# A minibinder against a Paenibacillaceae AAA+ ATPase domain

A binder at this site had to accommodate greasy and charged groups side by side. The target, an AAA+ ATPase domain-containing protein from Paenibacillaceae, offered a loop bearing tryptophan and leucine next to a helix whose isoleucines lay among acidic side chains and an arginine. Covering such hydrocarbon risks cutting nearby charges off from water without giving them partners.

Target sequence: MSRNLYIISGPPGVGKSTTSKLLVQTLDKSAYISGDAVSHFPVKGRGKPWLDKDTNDLTWKNISSLVKNLLDYKYDVVLDYVAFPEDIDGLMTELADYHVRIIYVVLMVDRQTIIRRDRLRAEEYQMKERSIILLDEFENHPDLRVDNKLCTNHFTEAQLPEIVSGIINNEKYRVK

Starting binder sequence: MDNTAKAKWLREQLKRLYGYYYRSRGIPPDPEAIKAMLDAMTEEELSAELVKLVEFLENGGVLQ

The two are predicted to dock like this:
């Protein structure tokens, strides 16, 4: 039986967590990984993953190990994390011996929407300029295919099941 | 140019950030010029540049 790894990426505030949690609840036998949570396993001596290669590498090494364990136990896996195409390439290398379908979806909204959604978050969780920078990096990444982008500008929470169904069923998001 | 795994990773981060830097100022990025600039830096220079550029951009691109 083929297993699936879903990677739900995109800038902060785009709805990765909400989409990932409904996706994992929709799948028959599945597990959820928050990459942000994994990146905080170290407490003292932790660098920011976007500034510190060791923290970034450790986070991905731990994610890869968790994914392998879950696949070995016949779970589909949903990874919720800011992941660029080069991160996906690294993960595919780690999973080269696994018979797994890898689905890569980058959730996107326009700048107005990302700014508005960030401001609705509690101030201590607001990413402010970081959200705009990451949105730009995804929009202009030379190796990110249009087929892997999913624009959700005008989708309400009531439309989230349709978004999740599309992630499960549309082969354009598949990278492996 | 330094070809360590760390230097390569730093160049990938900086490539994306310099893309944002120029686009946010209405200037089309020049990928070849950015690459040439980053390739000329040592790993130590790349590391310092990453911290400085991230801090600058997260403060809305205002010089101190």

The 64-residue binder faced the site with its first and third helices. All changes below were made in the binder. Nothing was measured in an assay: structures and effects on binding alike were model predictions.

## The amino terminus and the two contact helices

The first trial put valine in place of both Met1 and Asp2, with no appreciable predicted effect. Neither terminal position held steady contact with the target, before or after. The binder's Tyr20 lost its hydrogen bond to the target's Glu129 without evident cost, and the starting design was retained.

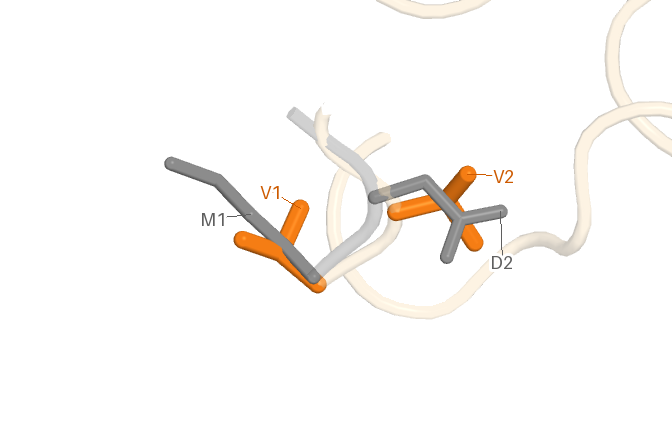
Valines in place of Met1 and Asp2, with old side chains gray, new ones orange, and no target residue (blue in other close-ups) near enough to draw. Throughout, dashed lines are the polar contacts of just the one model drawn; some don't hold up in repeat predictions, and the text doesn't count them.

Tryptophan in place of Tyr20 on helix 1, with tyrosine in place of Glu58 on helix 3, brought a large predicted loss. Tyr20 had lain against the target's Ile132, Ile133 and Asp136 while hydrogen-bonding to Glu129; Glu58 had only grazed the surface. Either larger ring might have fitted poorly, but the variant could not be placed reliably.

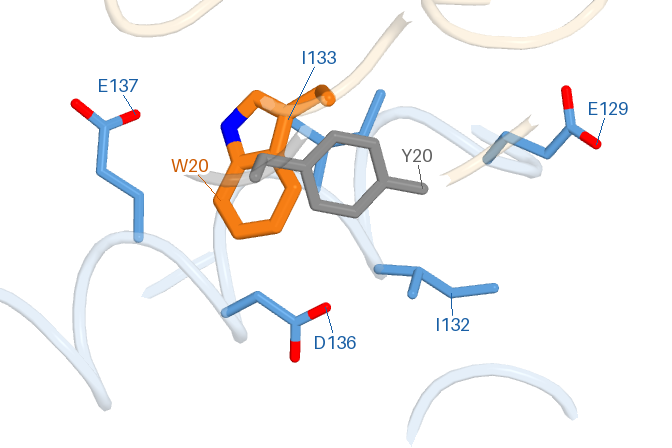
Tryptophan in place of Tyr20, beside the target's Glu129, Ile132, Ile133 and Asp136.

Glutamine in place of Trp9, valine in place of Tyr20 and aspartate in place of Glu58 together scored far below the start, leaving the binding geometry uncertain. Trp9, on helix 1, had covered the target's Leu51, Asp52, Lys53 and Asn56. Removing both broad rings probably sacrificed much of the buried surface.

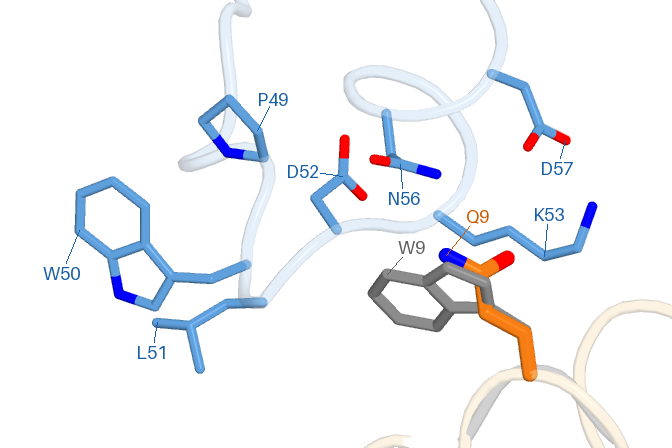
Glutamine in place of Trp9, overlaid on the earlier pose near the target's Leu51, Asp52, Lys53 and Asn56.

A large predicted loss followed threonine in place of Ala5, alanine in place of Leu50 and arginine in place of Leu57. Ala5 had brushed the target's Lys53; on helix 3, Leu50 had rested against the target's Leu51, and Leu57 had skimmed Glu129 and Ile133. No dependable arrangement emerged, though trading leucines for a small group and a charge plausibly disrupted hydrophobic packing.

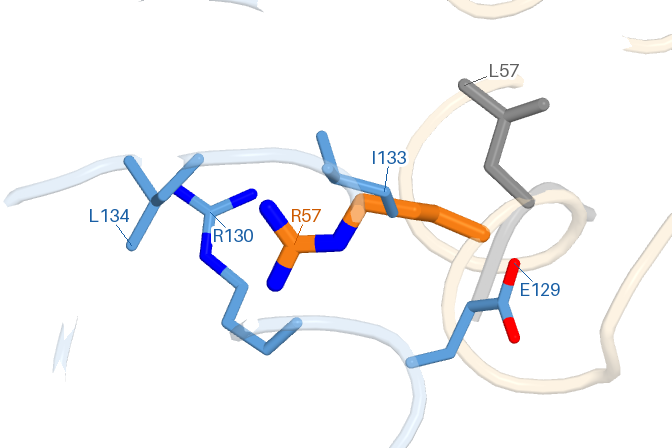
Arginine in place of Leu57, overlaid on the earlier pose near the target's Glu129, Arg130 and Ile133.

## Around the target's Trp50, Arg130 and acidic patch

Lysine in place of Gln13 on helix 1 and asparagine in place of Val54 on helix 3 were predicted to strengthen binding, and became part of the best design so far. Lys13 just reached the target's Trp50. Asn54 kept valine's contact with the target's Leu51 and added a hydrogen bond to Arg130, which a hydrocarbon side chain cannot make. Meanwhile, the binder's Arg16 gave up Phe84 and its salt bridge to Glu137, but hydrogen-bonded to His141.

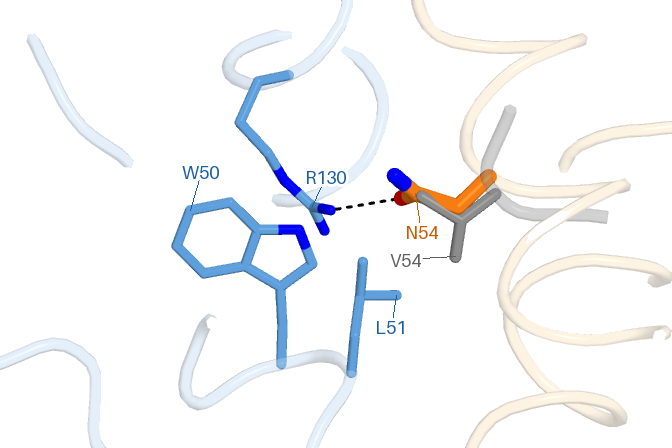
Asparagine in place of Val54, with the target's Trp50, Leu51 and Arg130.

With glutamate in place of Arg16, lysine in place of Leu17 and alanine in place of Arg23, helix 1 suffered a large predicted loss, and its placement became unreliable. The arginines had formed salt bridges with the target's Glu86 and Asp136, respectively, while Leu17 had grazed Ile133 and Glu137. Removing both bridges and facing acid with acid offered a likely explanation.

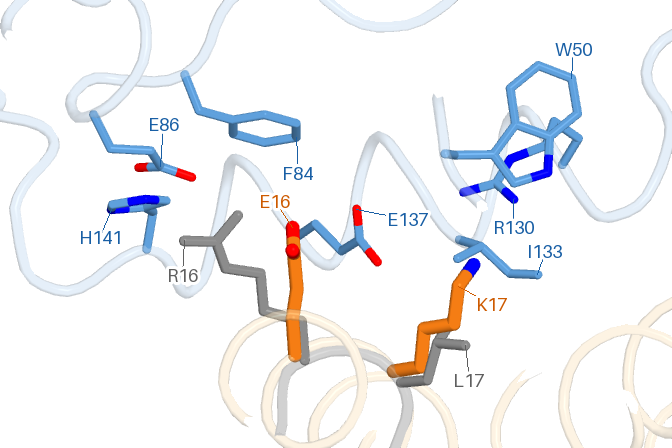
Glutamate in place of Arg16 and lysine in place of Leu17, overlaid on the earlier pose near the target's Glu86, Ile133 and Glu137.

Valine in place of Asn54, with asparagine in place of Val62, scored below the best design so far. Position 62, in the terminal loop, stayed clear of the target. Valine still met the target's Leu51 but lost the hydrogen bond to Arg130, making it the likelier cause.

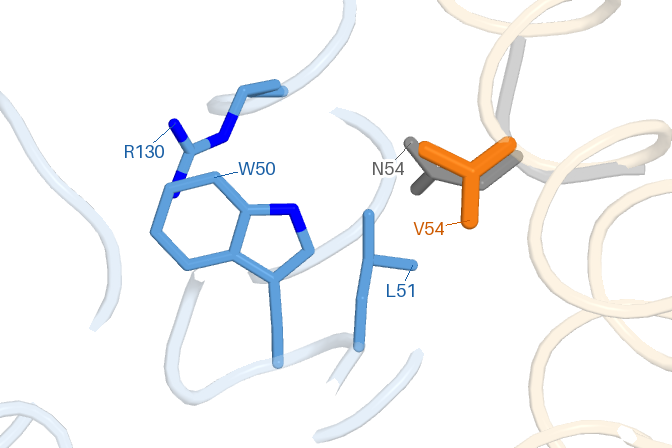
Valine in place of Asn54, near the target's Leu51 and Arg130.

The next trial combined glutamate in place of Ala36, aspartate in place of Glu45 and, again, valine in place of Asn54, for a large predicted loss. The hydrogen bond to the target's Arg130 vanished again. Positions 36 and 45, on helices 2 and 3, had no lasting target contacts, so the interface did not explain the steeper drop.

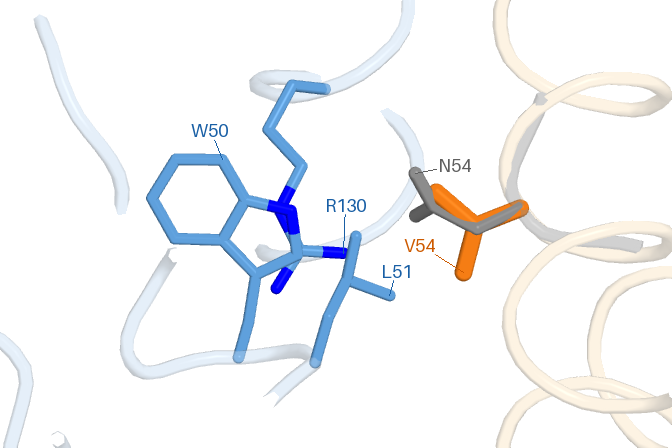
Valine in place of Asn54, beside the target's Trp50, Leu51 and Arg130.

## From the target's Lys53 across to Asp136

Tyrosine in place of Trp9, asparagine in place of Lys13 and phenylalanine in place of Leu57 were predicted to weaken binding greatly. No trustworthy complex resulted. A smaller ring may have covered the target's Leu51 region less well, but the light contacts of Lys13 and Leu57 were also at stake.

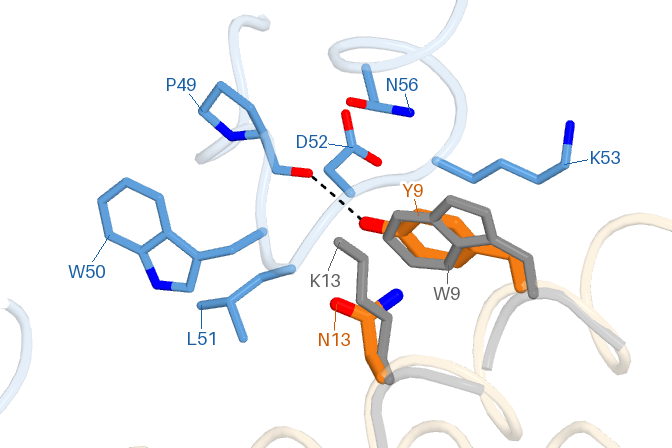
Tyrosine in place of Trp9 and asparagine in place of Lys13, near the target's Trp50, Leu51 and Lys53.

Arginine in place of Lys6 on helix 1, with alanine in place of Leu50, gave a predicted loss. Arg6 exchanged contact with the target's Lys53 for a salt bridge to its Asp54, and the binder's Trp9 gained contact with Trp50. Ala50, however, scarcely reached the target's Leu51, suggesting that the new contacts could not repay the lost packing.

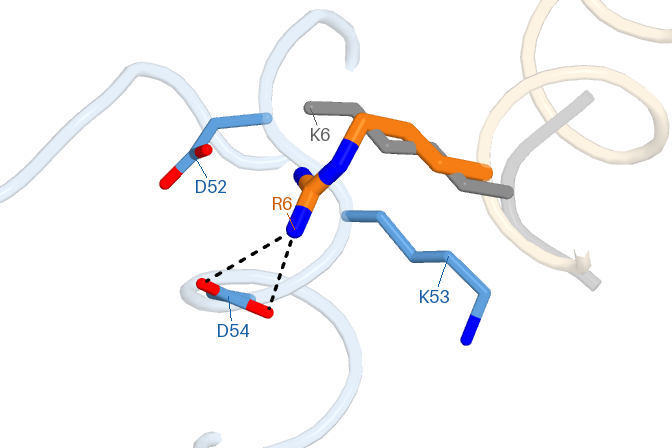
Arginine in place of Lys6, with the target's Asp52, Lys53 and Asp54.

A variant with aspartate in place of Tyr20 and phenylalanine in place of Leu57 scored far below the best design so far. Its orientation was unresolved. Aspartate would have stripped the aromatic cover from the target's Ile132 and Ile133 and brought negative charge near Glu129 and Asp136, although phenylalanine could also have contributed.

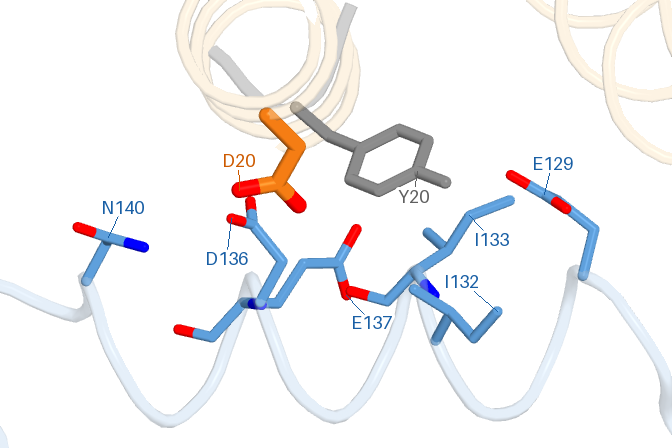
Aspartate in place of Tyr20, overlaid on the earlier pose near the target's Glu129, Ile132, Ile133 and Asp136.

Tyrosine in place of Lys6 and glutamine in place of Arg23 also produced a large predicted loss, without a credible bound structure. Lys6 had lain along the target's Lys53, and Arg23 had met Asn140 and paired with Asp136. Neutral glutamine could not have preserved that salt bridge.

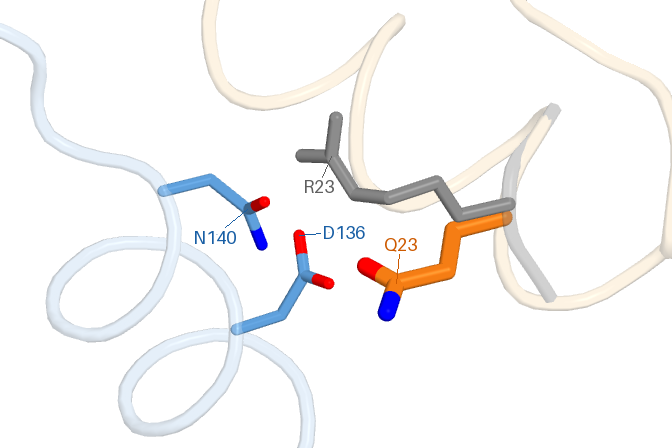
Glutamine in place of Arg23, overlaid on the earlier pose beside the target's Asp136 and Asn140.

Leucine in place of Trp9, with phenylalanine in place of Leu57, was predicted to weaken binding sharply, again leaving placement uncertain. Leucine was hydrophobic but lacked tryptophan's flat expanse for covering the target's Leu51 through Lys53. Phe57, however, appeared only in large losses and remained equally suspect.

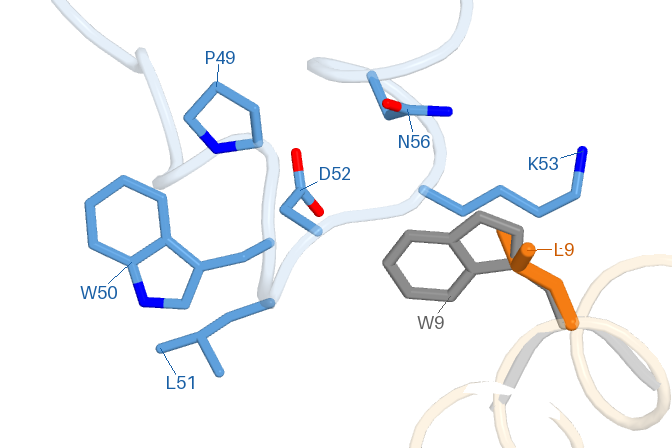
Leucine in place of Trp9, overlaid on the earlier pose near the target's Leu51, Asp52 and Lys53.

## Helix 3 by the target's Arg130, and helix 1 by Glu86

Glutamine in place of Glu49 and threonine in place of Glu58 yielded a predicted gain, and both were carried forward. Position 49, on helix 3, made no steady target contact. Glu58 had by then formed a salt bridge with the target's Arg130, whereas threonine merely brushed Glu129 and Ile133. These contacts did not explain the gain; shedding negative charge near an acidic surface may have helped.

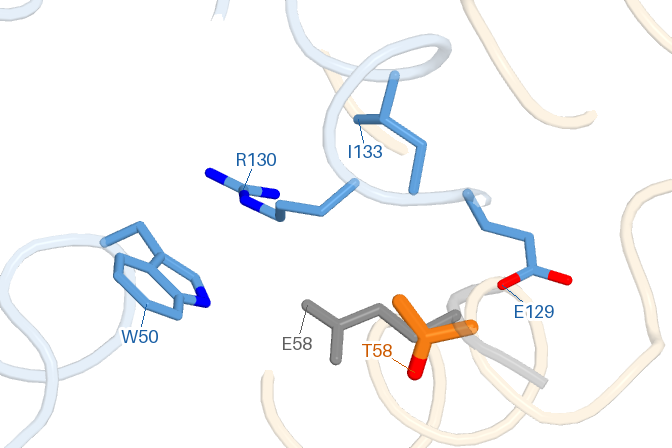
Threonine in place of Glu58, near the target's Glu129, Arg130 and Ile133.

Arginine in place of Gly19 on helix 1, with valine in place of Asn54, scored far below this new design. Glycine had grazed the target's Asp136, but arginine found no steady partner. Valine kept the contact with Leu51, and the binder's Leu57 settled against Ile133. Asn54 had already lost its hydrogen bond, so the contacts left this drop unexplained.

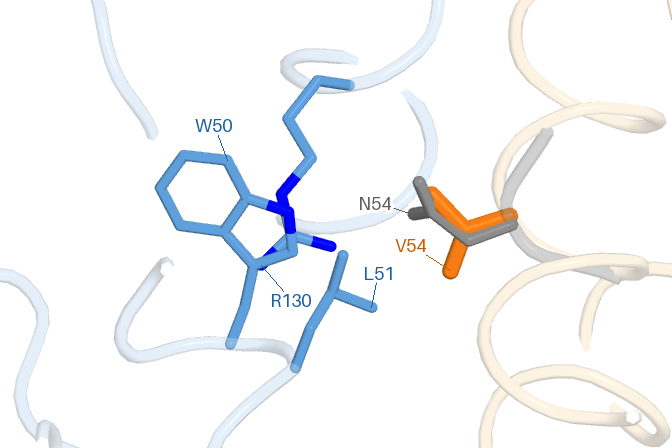
Valine in place of Asn54, shown with the target's Trp50, Leu51 and Arg130.

Leucine in place of Arg16 and tyrosine in place of Thr58 were predicted to weaken binding. Leucine touched the target's Glu137 and His141 but could supply neither the salt bridge to Glu86 nor the hydrogen bond to His141. Tyrosine lay against Arg130 and Ile133; the added surface apparently did not compensate.

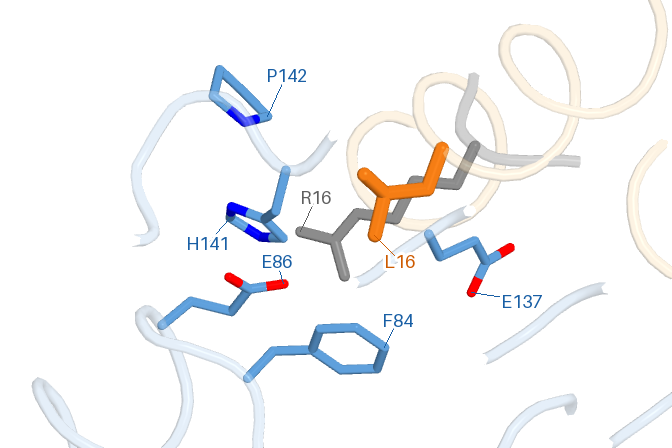
Leucine in place of Arg16, among the target's Glu86, Glu137 and His141.

Aspartate in place of Lys6, again with tyrosine in place of Thr58, brought a predicted loss. Asp6 still touched the target's Lys53, while Tyr58 met Ile133 and hydrogen-bonded to Arg130. The contacts gave no clear cause, though Asp6 may have been repelled by the target's nearby Asp52 and Asp54.

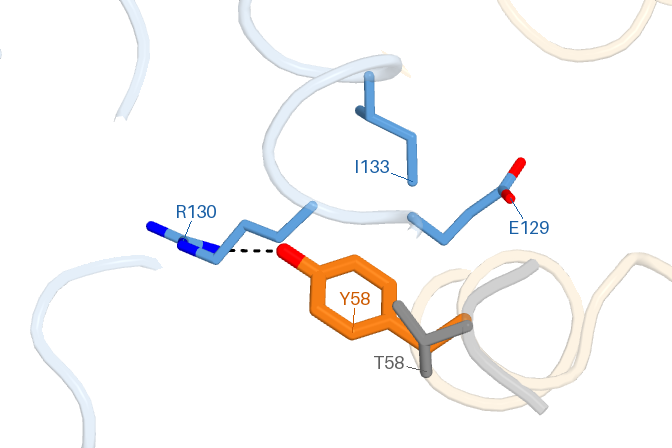
Tyrosine in place of Thr58, with the target's Glu129, Arg130 and Ile133.

Phenylalanine in place of Leu10, methionine in place of Glu12 and glutamate in place of Thr58 scored above the best design so far, and were kept. On helix 1, Phe10 newly brushed the target's Leu51, and Met12 settled against Glu86, where glutamate had brought a like charge but no steady contact. Glu58 rested against Arg130. The binder's Lys6 gained a salt bridge to the target's Asp54, while Trp9 and Lys13 closed against Trp50. Better packing and less repulsion were plausible causes, but no change was isolated.

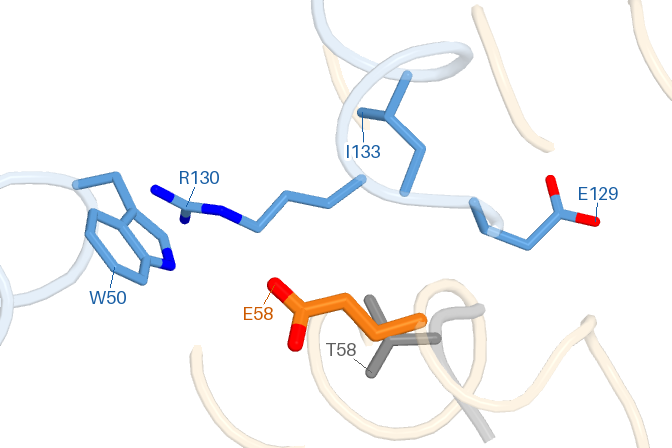
Glutamate in place of Thr58, near the target's Trp50, Arg130 and Ile133.

## What the site asked of a binder

That last design was the best overall, scoring far above the start with a confidently modelled interface. It differed from the start at Phe10, Met12, Lys13, Gln49 and Asn54.

Final binder sequence: MDNTAKAKWFRMKLKRLYGYYYRSRGIPPDPEAIKAMLDAMTEEELSAQLVKLNEFLENGGVLQ

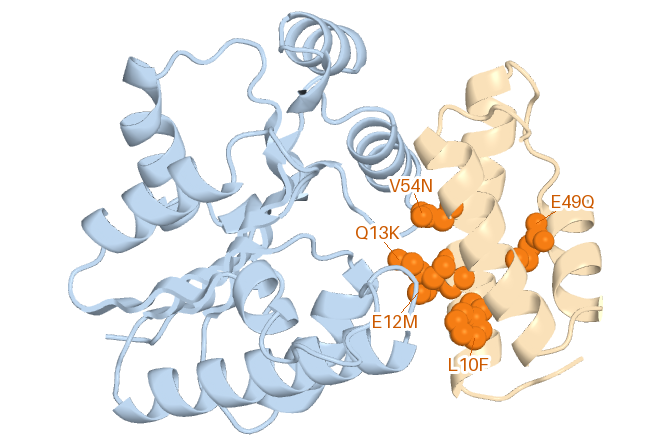
The final complex, with the target pale blue, the binder pale orange and side chains that differ from the start as orange spheres.

The predictions favored a helix 1 with broad aromatics: Trp9 over the target's Trp50 and Leu51, and Tyr20 over its Ile132 and Ile133. The binder's Lys6, Arg16 and Arg23 supplied long, positive partners for the target's Asp54, Glu86 and Asp136, while neutral Met12 lay beside Glu86 and Lys13 against Trp50. On helix 3, hydrophobic Leu50 and polar Asn54 met the target's Leu51, and Glu58 met Arg130, though its salt bridge appeared dispensable.

The predictions disfavored replacing the aromatics or arginines, placing acids at binder positions 6, 16 or 20, shortening Leu50, enlarging Leu57, and using valine at 54 or tyrosine at 58. Because every trial combined changes, these preferences remained inferences.